# A minibinder against a Streptomyces dehydratase, side chain by side chain

Our target is a putative pterin-4-alpha-carbinolamine dehydratase from Streptomyces, with this sequence: MPAAPLSQQEIEDHLGELPGWSLEGDRITCTYRLHSHFAALGLTAHVAAIQDELNHHSDLTLGYNTVSLSVNTHDAGGVVTENDLRLAARVTAIADGHGVR

Our starting design is a minibinder of 86 residues: SEAAKRKDRETFIAAMIQLAVLQRLLQDAQENKDYSLKSLIAIEDAFNLIDKLAKHLSPKNRKIVEKKLKAFKKIFAELQEKHAQQ

Backbone model:
């Protein structure tokens, strides 16, 4: 069953507890900075495994020393849903352990 | 079947990639003496992801992954003990 769209207020309330995540148009986004390219690769791989476990995938980008996520729910009409916030919460929970700045 | 073999191989590769992530997290924690709860949460999450993947592997591939996990569990237990001593 596809997740229902969330109101902007509902989204912003959840994002208040997720450091670094923001609402940009119809997507939520976050960029993590790490001390090395290889540290960023490690975070990227961990996030990818979370996304596969949840069966919910972001536009996940490995930069030189950064990892960026941009996500919404395509089958709900390309808007933010609880599935997007669940992914953001899971990523937030493990990011500090990878040494994000 | 060919589809089952392909899925087993892909799941095995995913598990091996996450074992490398786990190894890096454990090494970083040891080298930096980082026994904080935040470090342990990331490590435990990686363990849980690998355990879930392993349940879907063929018996041969599951044994390989579980053997590597056993070694890392000893290291994680040491980190958890150090955390408790803080």

Let's get our bearings on the site, which is built from two helical stretches of the target. One contributes Gly42, Ala45, His46, Ala49 and Ile50, followed by the acidic pair Asp52 and Glu53. The other contributes Arg90, Ala93, Ile94, Asp96, Gly97 and His98. The binder meets this surface with its first and second helices.

At each step we make one change to the best design so far, which I'll call the parent. Every structure and outcome I describe comes from computation, and none from a measurement.

## Helix 2, from the target's Arg90 to Gly97

We begin with D45G. Were the binder to take on this change, the predicted result would be a large loss of binding. In the parent, Asp45 on helix 2 forms a hydrogen bond with the target's His46 and a salt bridge with its Arg90, while resting against His46 and Ile94. It thus reaches both stretches of the site. Glycine has no side chain to do any of that, and it tends to loosen a helix, either of which could explain why the variant cannot be placed reliably on the target. We keep the aspartate.

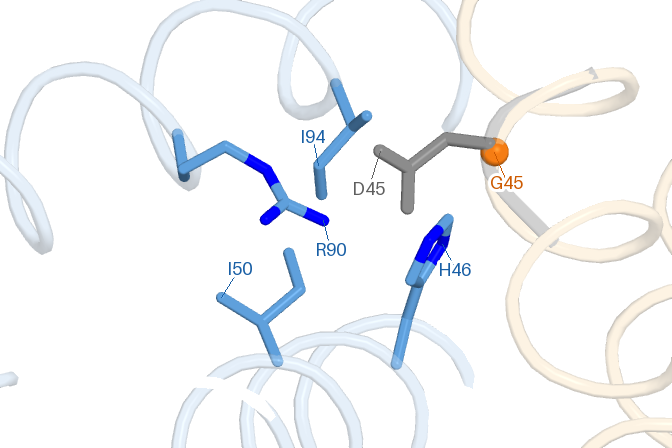
D45G laid onto the parent's pose, with the old side chain in gray, the new residue in orange, and the target's His46, Ile50, Arg90 and Ile94 in blue. Dashes in these pictures mark polar contacts in a single prediction; a bond that most other predictions lack is treated as absent in the text.

When S39K is introduced into the parent, predicted binding improves. The binder's Ser39, earlier along helix 2, only grazes the target's Gly97, whereas lysine makes a hydrogen bond to that residue's backbone. A glycine leaves its backbone accessible, and a side chain larger than serine may make better use of that opening, though we can't assume the hydrogen bond itself supplies the gain. Lys39 goes forward in the new parent.

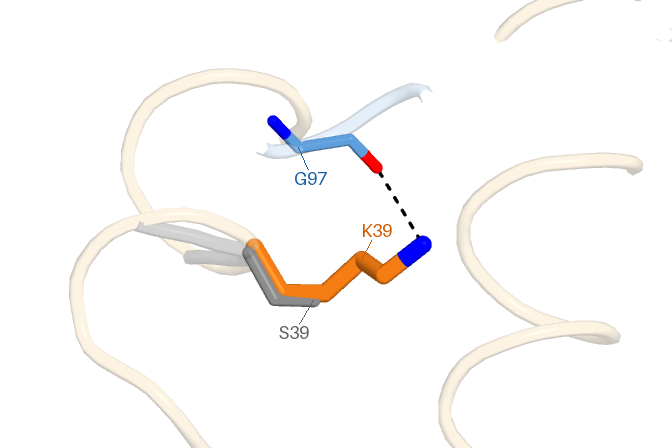
S39K on the binder, beside the target's Gly97.

Now D45G comes up again, this time with Lys39 in place. The computed verdict is sharply reduced binding. The binder again gives up its links to the target's His46, Arg90 and Ile94, and again no dependable complex emerges. Whatever the lysine adds, it apparently cannot make up for the aspartate, so the parent stands.

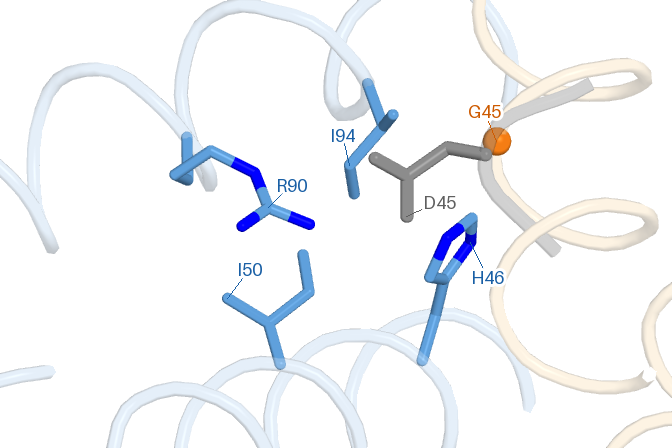
D45G in the Lys39 design, with the target's His46, Ile50, Arg90 and Ile94.

## Around the target's Ile94, Gly97 and His98

Let's cross to helix 1 for L25K. With this change, we would expect a severe loss of binding. The parent's Leu25 lies against the target's His98, offering a compact nonpolar surface to the ring. Lysine replaces that with a flexible chain ending in a charge, and the binder's position becomes uncertain. My reading is that the spot needs leucine's shape and greasiness, but without a trustworthy structure that remains an inference. Leu25 stays.

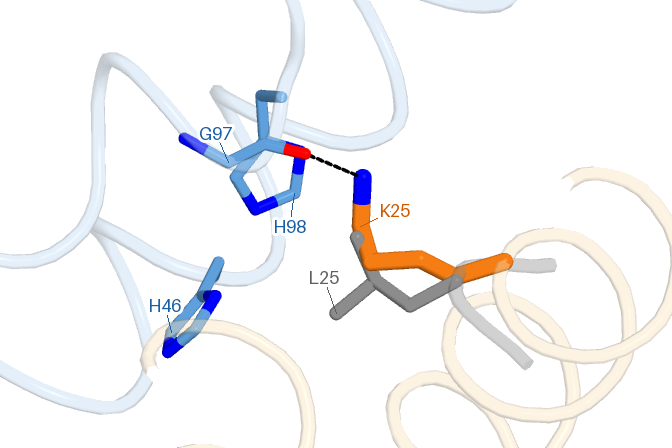
L25K near the target's His46, Gly97 and His98.

When A42F enters the parent, modelled binding is greatly weakened. Ala42, on the binder's helix 2, nestles against the target's Ile94 and Gly97. If a methyl group touches a glycine, the two backbones must be close, so there is probably no room for a phenyl ring. The variant has no convincing bound arrangement, and we stay with alanine.

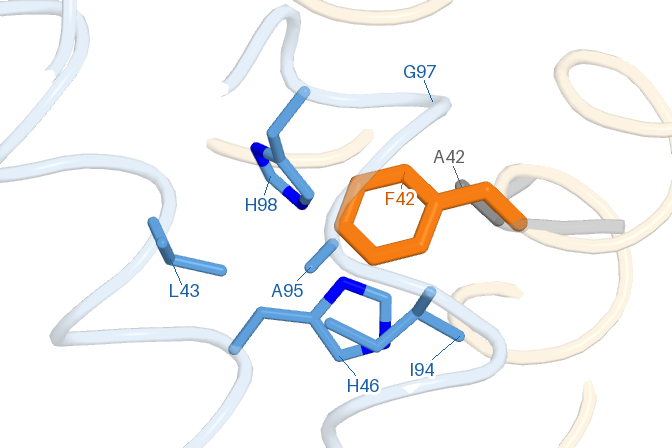
A42F laid onto the parent's pose, among the target's Leu43, His46, Ile94, Ala95, Gly97 and His98.

## Helix 2 beside the target's Asp52 and Ala93

The verdict on L53R is improved binding in the prediction. The binder's Leu53 has no lasting contact with the target, but arginine here forms a salt bridge with the target's Asp52. The binder's Lys52 already pairs with the target's Glu53, so neighboring positive charges now answer neighboring negative ones.

Helix 1 adjusts too: Val21 gains contact with the target's Ala45, while Gln18 loses its hydrogen bond to that alanine's backbone. The new charge pair seems the likeliest source of the gain, and Arg53 joins Lys39 in the parent.

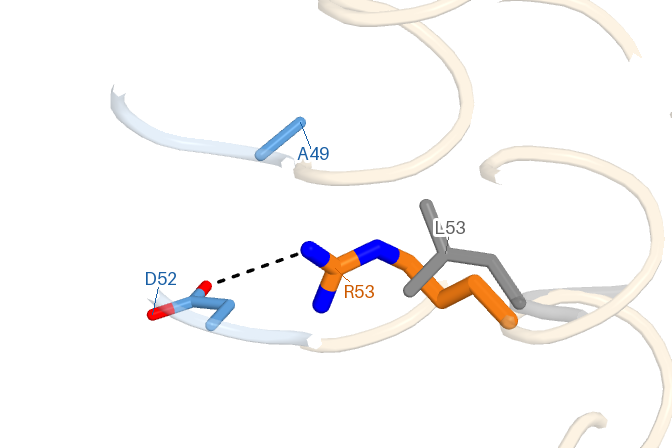
L53R with the target's Ala49 and Asp52.

Were the binder to take on I41V, its predicted binding would be about the same. Ile41 on helix 2 just brushes the target's Ala93 and Ile94, and valine does likewise. Both are branched and nonpolar, and the carbon we remove seems to do little at the interface. With nothing gained, the parent keeps isoleucine.

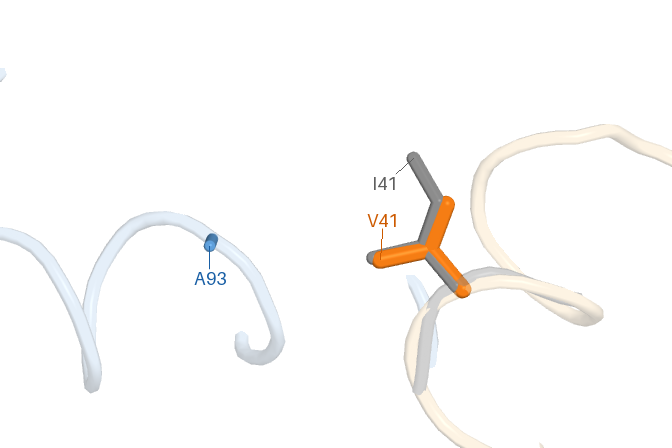
I41V next to the target's Ala93.

When we put R53K into the parent, computed binding is weakened. The positive charge is still there, yet the salt bridge to the target's Asp52 disappears, and lysine finds no consistent partner in its place. Arginine reaches a little farther, and its flat guanidinium group can meet both oxygens of a carboxylate. Since it outperforms both leucine and lysine here, reach and geometry probably matter along with charge. We keep Arg53.

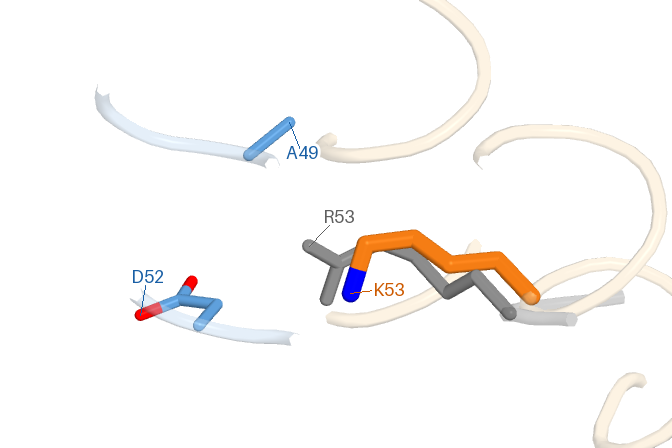
R53K with the target's Ala49 and Asp52.

## The target's stretch from Ala93 to His98

For L25T, the predicted verdict is greatly reduced binding. Threonine is shorter and more polar than leucine, and it fails to hold the contact with the target's His98. Other contacts move as well. The binder's Val21 shifts from the target's His46 to its Gly42, the binder's Ala42 leaves the target's Ile94, and the binder's Lys38 picks up the target's Gly97. This suggests that Leu25 helps set how both helices sit, and it remains in the parent.

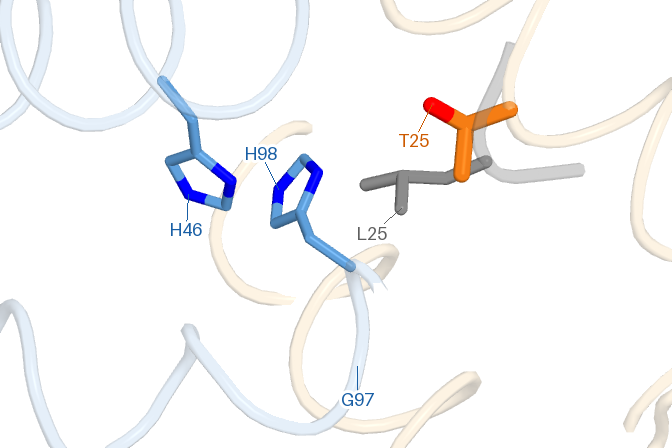
L25T near the target's His46, Gly97 and His98.

Were the binder to adopt A42E, the modelled result would be a large loss of binding. Alanine's close fit against the target's Ile94 and Gly97 gives way to a complex too uncertain to interpret. Glutamate would bring a negative charge near the target's Asp96, which may hurt. But uncharged phenylalanine also fares badly here, so size is the simpler shared explanation. The change is set aside.

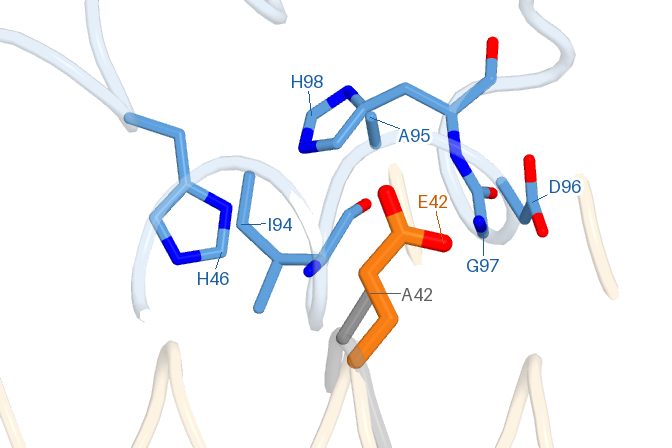
A42E laid onto the parent's pose, with the target's His46 and Ile94 through His98.

When I41K is introduced, binding is predicted to weaken. Lysine skims the target's Ala93 and Ile94 just as isoleucine does, so the contacts don't explain the result. Given that valine is tolerated, the position may prefer a nonpolar side chain, perhaps for the sake of the binder's own packing. Ile41 stays.

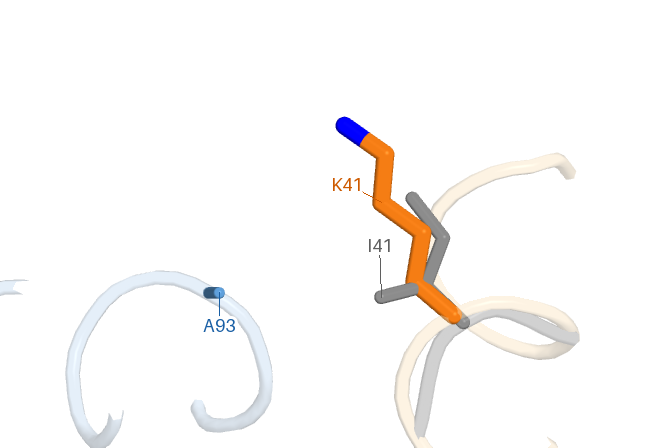
I41K next to the target's Ala93.

## Helix 1 at the target's Ala45, then along helix 2

The verdict on I17V is essentially unchanged binding in the model. Ile17 on the binder's helix 1 makes only glancing contact with the target's Ala45, and valine preserves that light touch. As at position 41, trimming a peripheral nonpolar residue appears to cost little and offer little. We continue with the same parent.

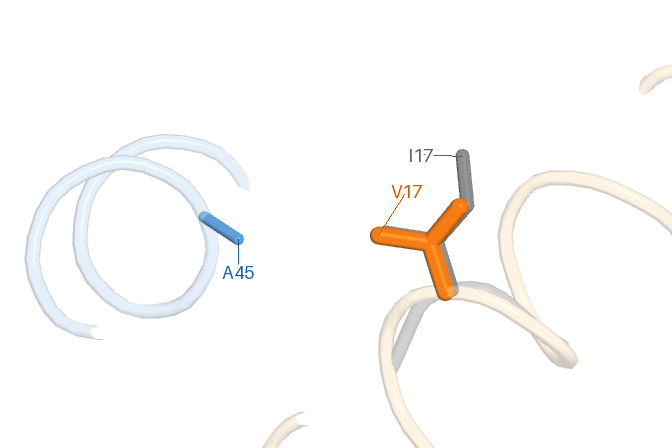
I17V beside the target's Ala45.

With V21M, we would expect no real change in binding. The parent's Val21 sits against the target's Ala45 and His46, and methionine retains only Ala45. Over on helix 2, Lys38 gains contact with the target's Gly97, and Ala42 loses the target's Ile94. Notice that several of these shifts also accompany L25T. Here they come with no clear penalty, which points to the leucine itself as the more important loss in that step. The parent keeps Val21.

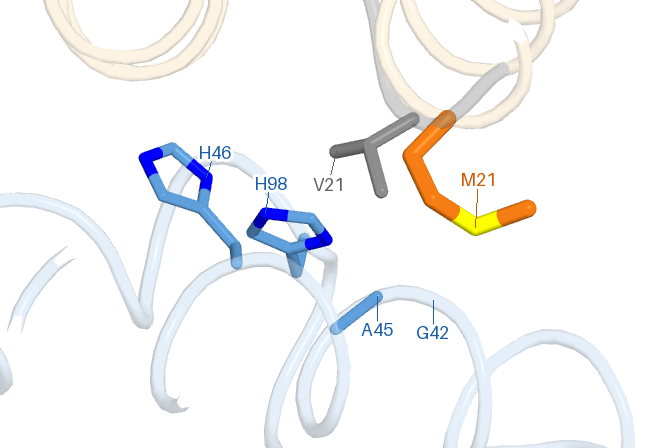
V21M among the target's Gly42, Ala45, His46 and His98.

When H56K goes into the parent, computed binding is left much as it was. Position 56 lies about a turn beyond Arg53 on the binder's helix 2, and neither histidine nor lysine engages the target consistently from there. An extra positive charge seems to be of little use without a partner in reach. We don't carry it forward.

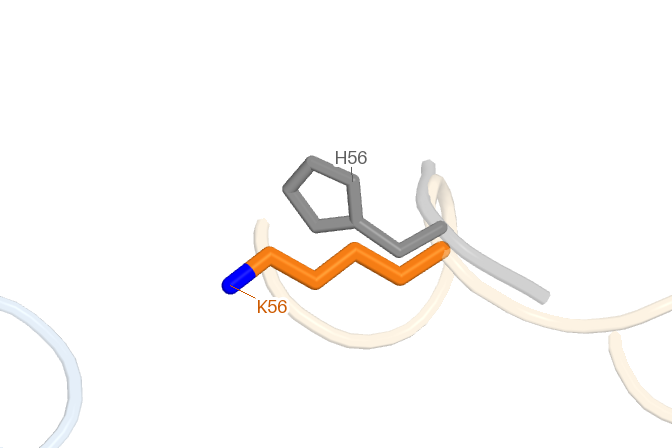
H56K on the binder, with no target residue close enough to be drawn.

The computed verdict on A42Y is a steep drop in binding. Where the binder's alanine tucks against the target's Ile94 and Gly97, tyrosine would have to fit a ring and a hydroxyl, and no reliable docking arrangement results. Nonpolar, acidic and polar aromatic replacements now tell the same story. All are much larger than alanine, which makes crowding the likely cause. Ala42 is retained.

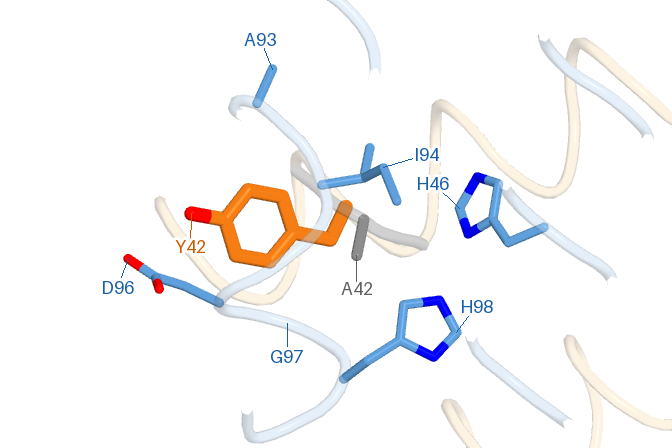
A42Y with the target's His46, Ala93, Ile94, Asp96, Gly97 and His98.

## The target's Phe38, His98 and Gly97

Were the binder to take on R24A, the predicted result would be an improvement in binding. Arg24 on helix 1 leans on the target's Phe38 in the parent. Alanine gives that up with nothing in its place, and the binder's Val21 also loses contact with the target's Ala45. So the contacts don't account for the gain. Alanine may steady the helix, or spare the cost of confining a long charged side chain, but those are conjectures. Ala24 joins Lys39 and Arg53 in the parent.

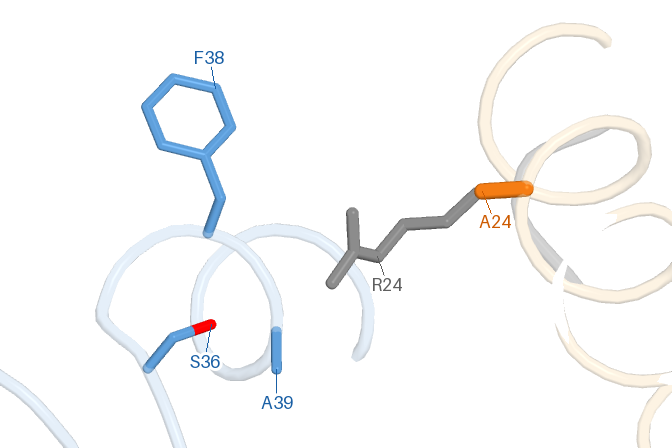
R24A near the target's Ser36, Phe38 and Ala39.

When L25I is introduced into this parent, modelled binding is weakened. Isoleucine still meets the target's His98, and the binder's Lys39 settles against the target's Gly97, but the binder's Val21 comes away from the target's His46. The penalty is milder than those seen with lysine or threonine, which suggests that being nonpolar and large enough does part of the job. Shape may do the rest, since isoleucine branches closer to the backbone. We keep leucine.

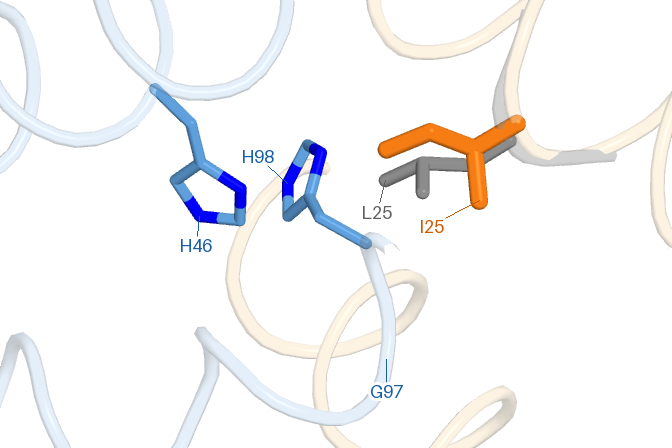
L25I near the target's His46, Gly97 and His98.

The verdict on K39V is no appreciable change in predicted binding. Valine loses the hydrogen bond to the backbone of the target's Gly97 and only grazes that residue, while the binder's Lys38 comes into contact with it. That hydrogen bond therefore looks dispensable, at least in this parent. Lys38 may compensate, or lysine and valine may both benefit from having more nonpolar bulk than serine. Lys39 stays.

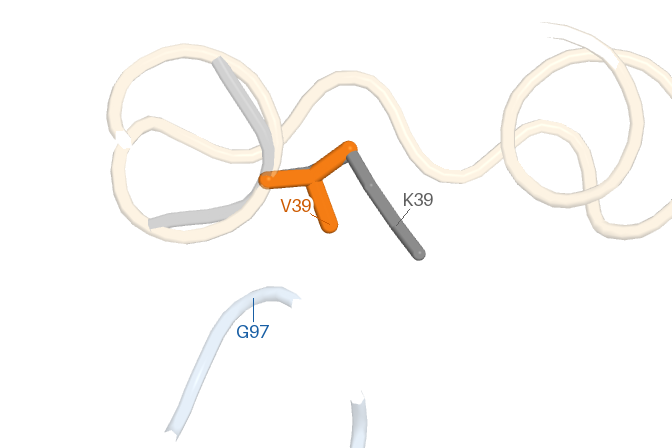
K39V beside the target's Gly97.

## The interface as a whole

The best design of the series carries R24A, S39K and L53R. It is predicted to bind far better than the start, and its interface is modelled with confidence.

Here is its sequence: SEAAKRKDRETFIAAMIQLAVLQALLQDAQENKDYSLKKLIAIEDAFNLIDKRAKHLSPKNRKIVEKKLKAFKKIFAELQEKHAQQ

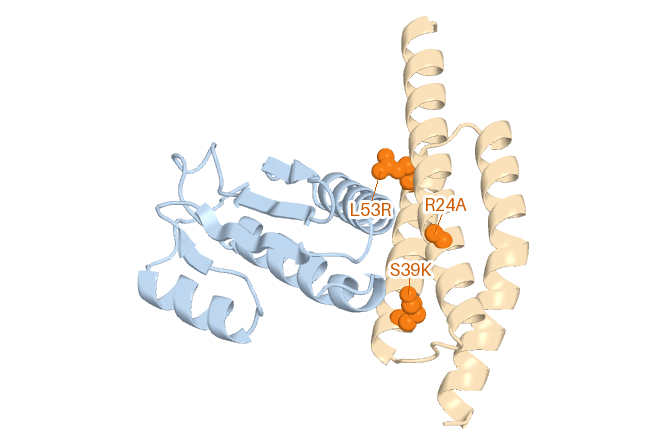
The whole final complex, with the target in pale blue, the binder in pale orange, and the side chains changed by R24A, S39K and L53R as orange spheres.

So what does this target want from a binder? At the heart of the interface, the predictions favor an aspartate at position 45 to join the target's His46 and Arg90, a small alanine at 42 against its Ile94 and Gly97, and a leucine at 25 against its His98. Toward the edges, they favor arginine at 53 to reach the target's Asp52, alanine over arginine at 24, and lysine over serine at 39, where valine does about as well as lysine.

The binder's Gln18 and Leu49 also cover the target's Ala49, its Lys38 meets the target's Asp96, and its Lys52 pairs with the target's Glu53, though no step tests those positions. There is some latitude elsewhere in the binder, with valine tolerated at 17 and 41, methionine at 21, and lysine at 56.

The predictions argue against glycine at 45, bulk at 42, lysine at 41, and polar or beta-branched side chains at 25. They also advise care with swaps that look conservative, because on this surface isoleucine falls short of leucine at 25, and lysine falls short of arginine at 53.